# Mutating a nanobody against the RNA-binding protein KhpA

The target is KhpA, a bacterial RNA-binding protein, and the binder is a nanobody of 119 residues.

Target sequence: MHIMVDYKEALANIARAIVDKPEEVRVTEKENTSAAITLELSVAPDDMGKVIGKHGRIAQAIRQIMRTASAGGKRIIVDIR

Starting nanobody: QVQLQESGGGLVQPGGSLRLSCAASGFTLDFTEMSWVRQAPGEGREWVSSIVWSSGDTYYADSVKGRFTIARDNVKNTLYLLMDSLKSDDTAVYYCARDSFFTQRPDSWGQGTQVTVSS

The site on KhpA spans helical residues such as M48, R63 and R67, strand residues including E31, T38 and R75 through I80, and the loop residues H55 and G56. Numbering runs sequentially along each chain and follows no antibody scheme. All structures and outcomes here are computed predictions, untested by experiment.

Trial 1. How would binding to KhpA shift if the nanobody took on F102→P in CDR3? Prediction: It would likely weaken. Neither the starting design nor this variant can be placed reliably on the target, so contacts cannot explain the result. In general, proline in place of phenylalanine removes an aromatic surface and restricts the backbone, and either change could matter. F102 stays.

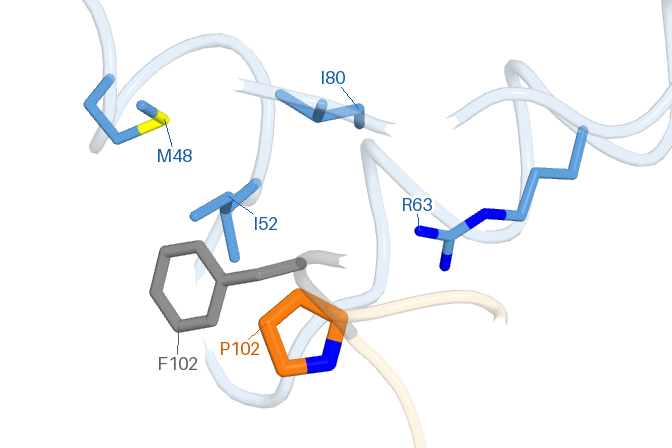
F102→P near target M48, I52, R63 and I80, with the old side chain in gray, the new one in orange and target residues in blue. The close-ups each come from a single predicted structure, whose polar contacts are dashed; a bond that most other predictions lack is treated as absent in the text.

Trial 2. Suppose F31→H were introduced into CDR1. What would happen to binding? Prediction: It would probably weaken. Histidine keeps a flat ring but is smaller and more polar than phenylalanine. The nanobody's position on KhpA is uncertain with either residue, which leaves the cause open. The starting design remains the best so far.

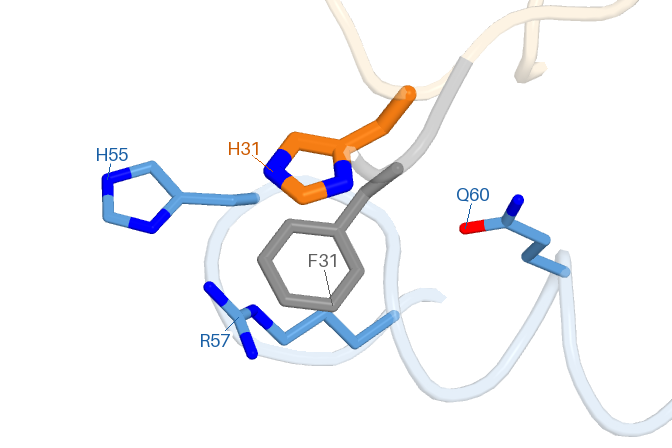
F31→H beside target H55, R57 and Q60.

Trial 3. Does the variant with D99→E in CDR3 outperform the best design so far? Prediction: Yes, it is expected to bind better. The complex, previously uncertain, now has a well-defined arrangement in which E99 forms a salt bridge with target R75. Glutamate carries the same charge as aspartate on a chain one carbon longer, so the extra reach plausibly helps it meet the arginine. E99 is carried forward.

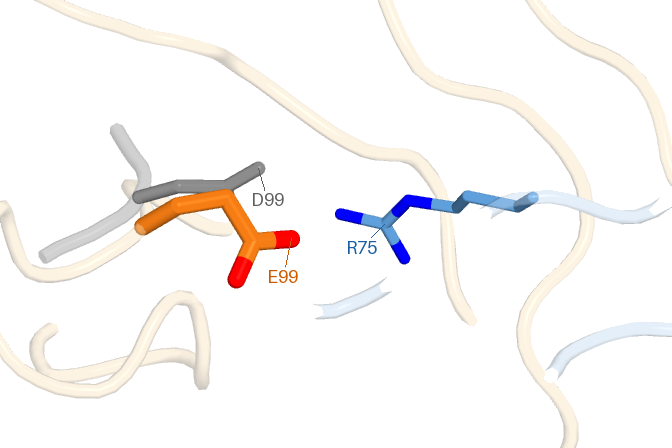
D99→E with target R75.

Trial 4. What would T103→M in CDR3 do to binding? Prediction: It would likely weaken a great deal. T103 rests against D79 on a target strand, whereas the methionine variant has no dependable placement. Threonine is short and branched close to the backbone, and a long, flexible side chain may fit this spot poorly. T103 is retained.

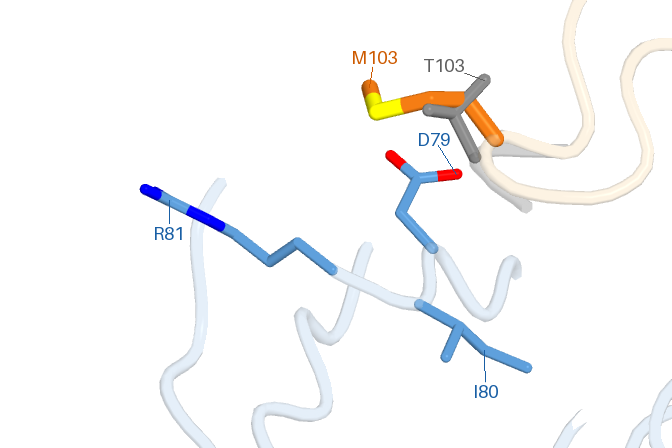
T103→M near target D79, I80 and R81.

Trial 5. Suppose CDR3 carried F101→D. How would binding respond? Prediction: Probably little change at all. F101 lies against target H55 and G56, and its backbone makes a hydrogen bond to target R63. Aspartate gives up the loop contacts but keeps that bond, which suggests that the aromatic ring adds little on balance. The mutation is not adopted.

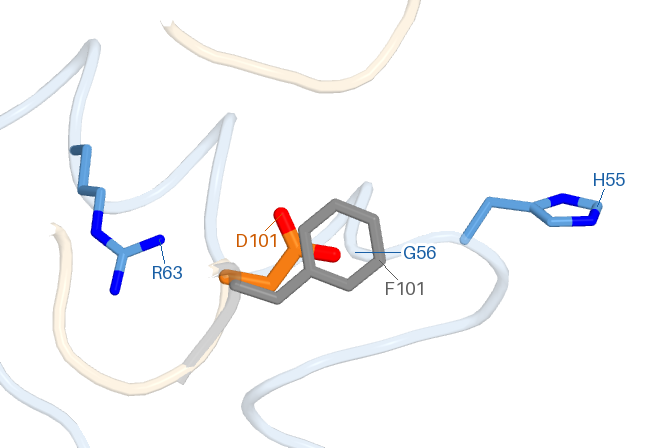
F101→D with target H55, G56 and R63.

Trial 6. Is it fair to say that T103→R in CDR3 improves on the best design so far? Prediction: No, it is expected to bind far worse. Threonine's contact with target D79 gives way to a complex with no clear arrangement. Arginine might seem a natural partner for an aspartate, but its bulk may outweigh any attraction between the charges. T103 stays.

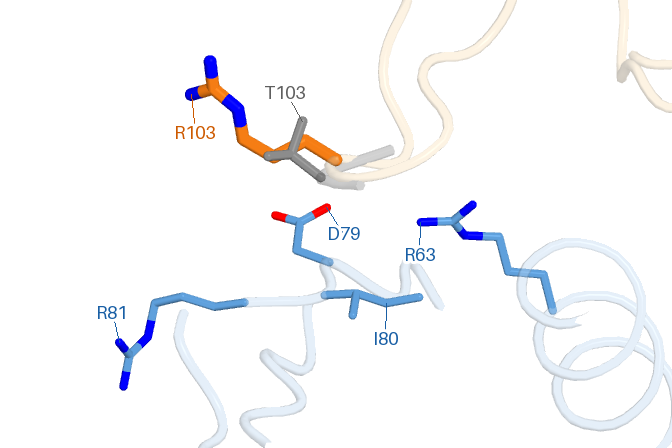
T103→R among target R63, D79, I80 and R81.

Trial 7. How would binding shift with F101→V in CDR3? Prediction: It would probably strengthen. Valine keeps the contact with target G56 and the backbone hydrogen bond to target R63, but no longer touches target H55. The neighbouring binder residue F102 also loses contact with target M48. These losses do not explain a gain, though a compact, branched residue might support the loop's shape better than phenylalanine or aspartate. V101 is carried forward.

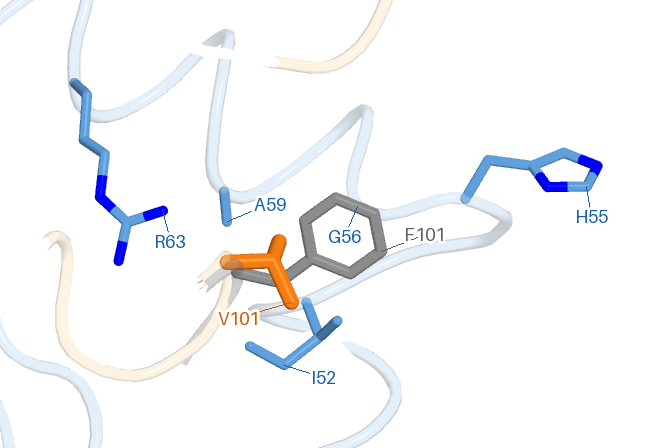
F101→V near target I52, H55, G56, A59 and R63.

Trial 8. Suppose F31→Q were made in CDR1. What would happen to binding? Prediction: It would probably stay about the same. Both residues lie against target H55, and glutamine adds a hydrogen bond to it. That bond may only offset the loss of the ring, since a polar group must give up bonds to water to form it. F31 remains in place.

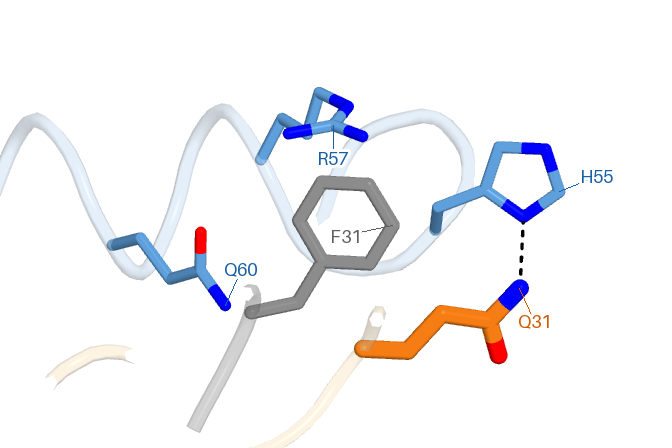
F31→Q beside target H55, R57 and Q60.

Trial 9. Does Q104→S in CDR3 beat the best design so far? Prediction: No, its modelled binding is far poorer. Q104 sits against target R63 and I77, and forms hydrogen bonds with R63 and the backbone of target V78. With serine, the nanobody has no reliable position. Serine is probably too short to link helix and strand as glutamine does, and Q104 is kept.

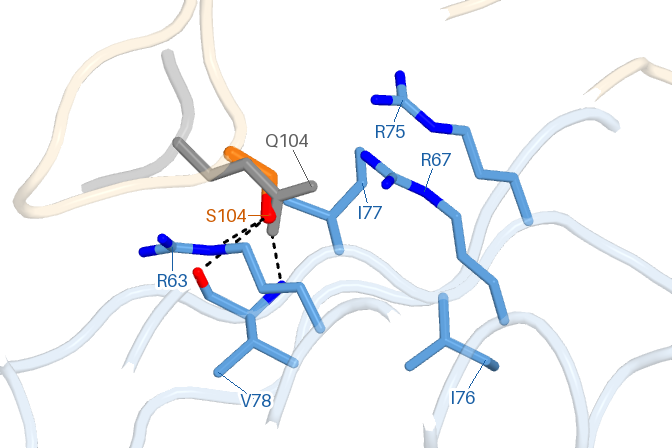
Q104→S with target R63, R67 and R75 through V78.

Trial 10. How would binding change if CDR3 took on T103→K? Prediction: It would likely weaken sharply. Threonine touches target D79, while the lysine variant cannot be placed with confidence. Lysine resembles arginine in charge and both arginine and methionine in being long, so shape is a likelier shared problem than charge. T103 stays.

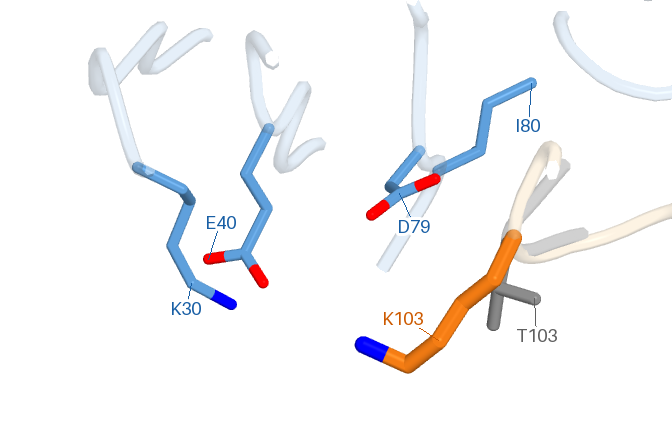
T103→K near target K30, E40, D79 and I80.

Trial 11. Suppose Y59→R were introduced into CDR2. What would become of binding? Prediction: Probably very little would change. Arginine preserves tyrosine's contact with target R67 and adds hydrogen bonds to the backbone of target G73 and K74. It also brings positive charge into an already basic patch, which may cancel their benefit. The mutation is set aside.

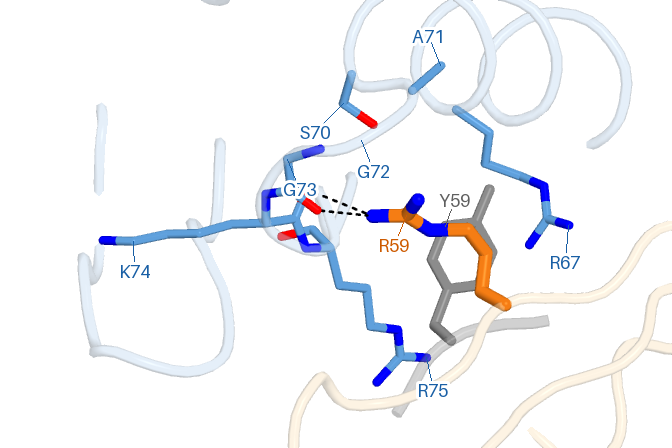
Y59→R with target R67 and S70 through R75.

Trial 12. Would the CDR3 variant T103→Y outperform the best design so far? Prediction: No, it would likely bind far worse. Where threonine nestles against target D79, tyrosine leaves the whole arrangement in doubt. Aromatic, basic and flexible nonpolar replacements all fare badly here, and all are larger than threonine, which points to limited room. T103 is retained.

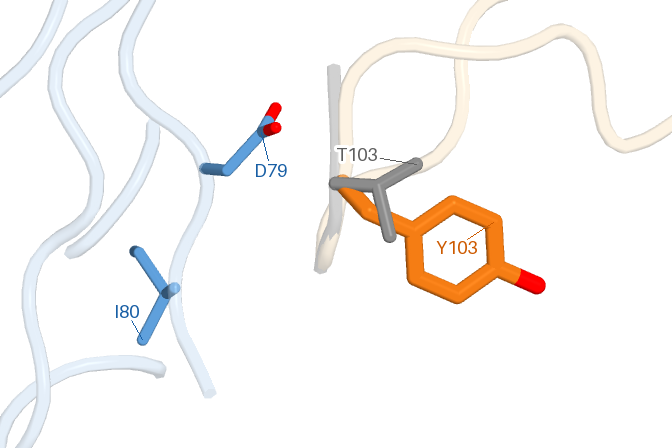
T103→Y beside target D79 and I80.

Trial 13. How would binding shift if the nanobody took on F31→Y in CDR1? Prediction: It would probably strengthen. Tyrosine keeps the contact with target H55, reaches target R57 as well, and makes a hydrogen bond from its backbone to target Q60. Elsewhere, binder R105 gains a hydrogen bond to target T38, while binder E33 loses a salt bridge with target R75. A large ring with a polar tip may suit this polar surface, and the distant changes suggest that the nanobody settles a little differently. Y31 is carried forward.

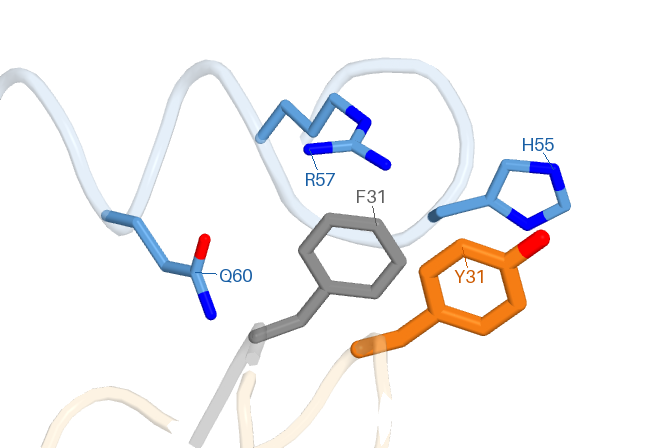
F31→Y with target H55, R57 and Q60.

Trial 14. Suppose CDR2 carried Y59→E. What would happen to binding? Prediction: It would likely improve. At this stage Y59 touches target Q64 and R67 and has a hydrogen bond to Q64. Glutamate lets go of Q64, stays against R67 and forms salt bridges with target R67 and R75. Meanwhile, binder E99 loses its bridge to R75, and binder V101 its contact with target G56. Since arginine at position 59 brings no gain, negative charge appears the better match for this basic patch. E59 is carried forward.

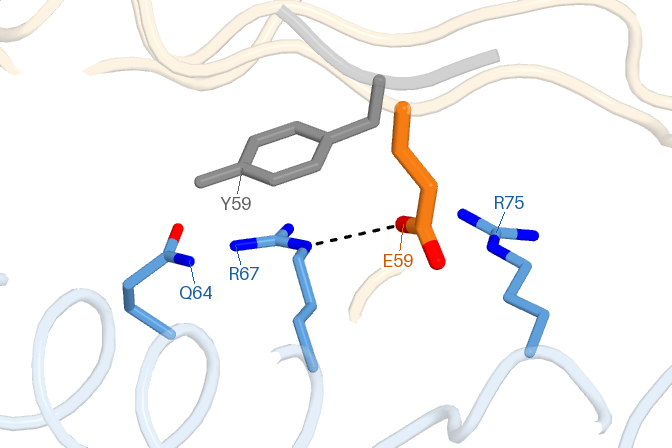
Y59→E near target Q64, R67 and R75.

Trial 15. Is it fair to say that Y31→L in CDR1 surpasses the best design so far? Prediction: No, it is expected to bind much more weakly. Leucine still touches target H55, but the backbone hydrogen bond to target Q60 disappears. Binder V101 regains contact with target G56, evidently without making up the difference. Tyrosine may hold CDR1 where its backbone can reach Q60, a bond also absent with phenylalanine and glutamine. Y31 stays.

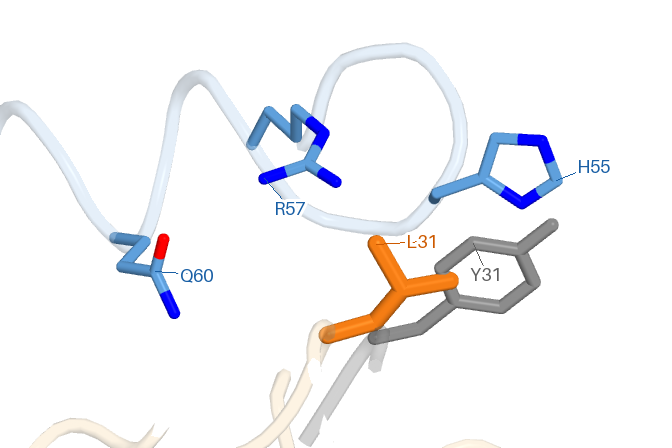
Y31→L beside target H55, R57 and Q60.

Trial 16. What would R105→H in CDR3 do to binding? Prediction: It would likely weaken greatly. R105 forms a salt bridge with target E31 and a hydrogen bond with target T38, whereas the histidine variant finds no convincing fit. Histidine is shorter and mostly uncharged at neutral pH, so it probably cannot stand in for arginine. R105 is kept.

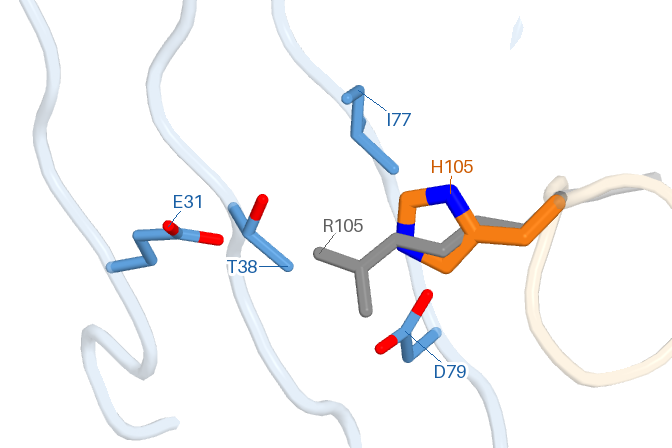
R105→H with target E31, T38, I77 and D79.

Trial 17. Suppose Q104→V were made in CDR3. How would binding respond? Prediction: It would probably become far weaker. Glutamine touches target R63 and I77 and bonds to R63 and the target V78 backbone. With valine, the nanobody's placement becomes uncertain. Neither a small polar residue nor a small nonpolar one substitutes, suggesting that the position needs glutamine's reach together with its amide. Q104 stays.

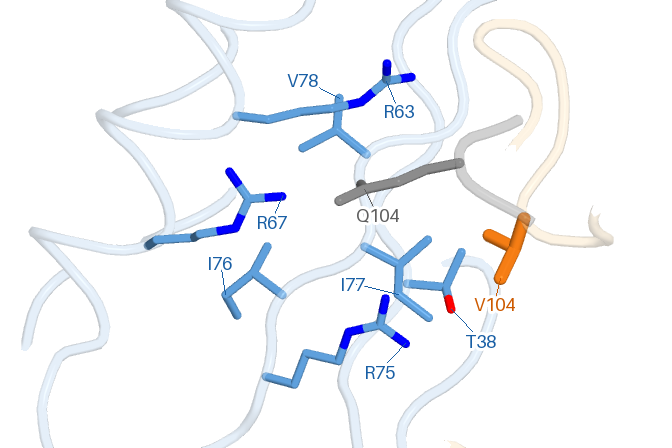
Q104→V, laid onto the earlier design's pose, near target T38, R63, R67 and R75 through V78.

Trial 18. Does S54→G in CDR2 outperform the best design so far? Prediction: No, its modelled binding is on par. Serine makes a hydrogen bond to target R57, while glycine has no lasting contact with KhpA. The bond seems to contribute little, perhaps because binder D30 also engages R57. The mutation is not adopted.

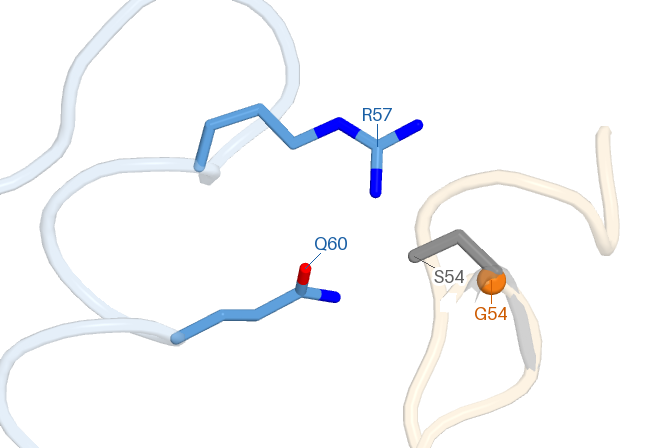
S54→G beside target R57 and Q60.

The best design overall is the one from trial 14, which combines F31→Y, Y59→E, D99→E and F101→V. It is predicted to bind far better than the starting nanobody, and its interface is modelled with confidence.

Final nanobody: QVQLQESGGGLVQPGGSLRLSCAASGFTLDYTEMSWVRQAPGEGREWVSSIVWSSGDTEYADSVKGRFTIARDNVKNTLYLLMDSLKSDDTAVYYCARESVFTQRPDSWGQGTQVTVSS

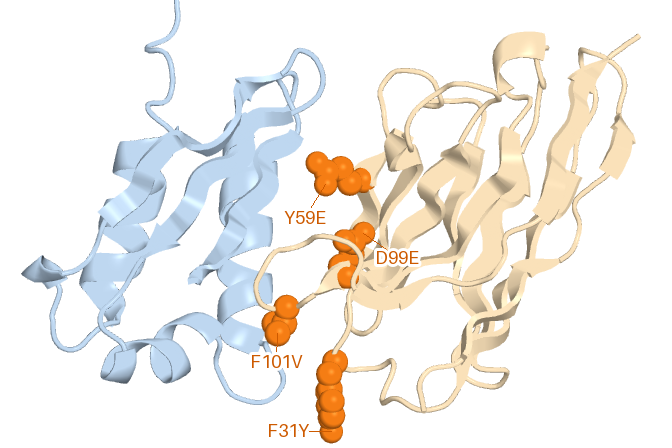
The whole final complex, with the target in pale blue, the binder in pale orange and the side chains that differ from the start as orange spheres.

What does KhpA want from a binder? The predictions favor a CDR3 that fits closely across helix and strand. Binder F102 supplies a hydrophobic ring for target M48 and I52, while its backbone bonds to target R63 and I80. Position 103 suits a compact threonine against target D79, position 104 a glutamine linking target R63 to the V78 backbone, and position 105 an arginine reaching target E31 and T38. Position 101 contributes a backbone bond to target R63, and valine does best of the residues tried there. Glutamate is preferred to aspartate at 99, although its salt bridge does not persist in the final complex.

Around this core, the predictions favor acidic side chains facing the target's arginines: binder E59 with R67 and R75, binder E33 with R67, and binder D30 with R57. Of these, only position 59 is tested by mutation. The binder's framework residue W47, also untested, lies against target R75. Tyrosine is the preferred residue at binder position 31, beside target H55 and Q60, while position 54 accepts serine or glycine.

The binder changes to avoid, on these predictions, are larger side chains at 103, shorter ones at 104, histidine at 105, proline at 102, and leucine or histidine at 31.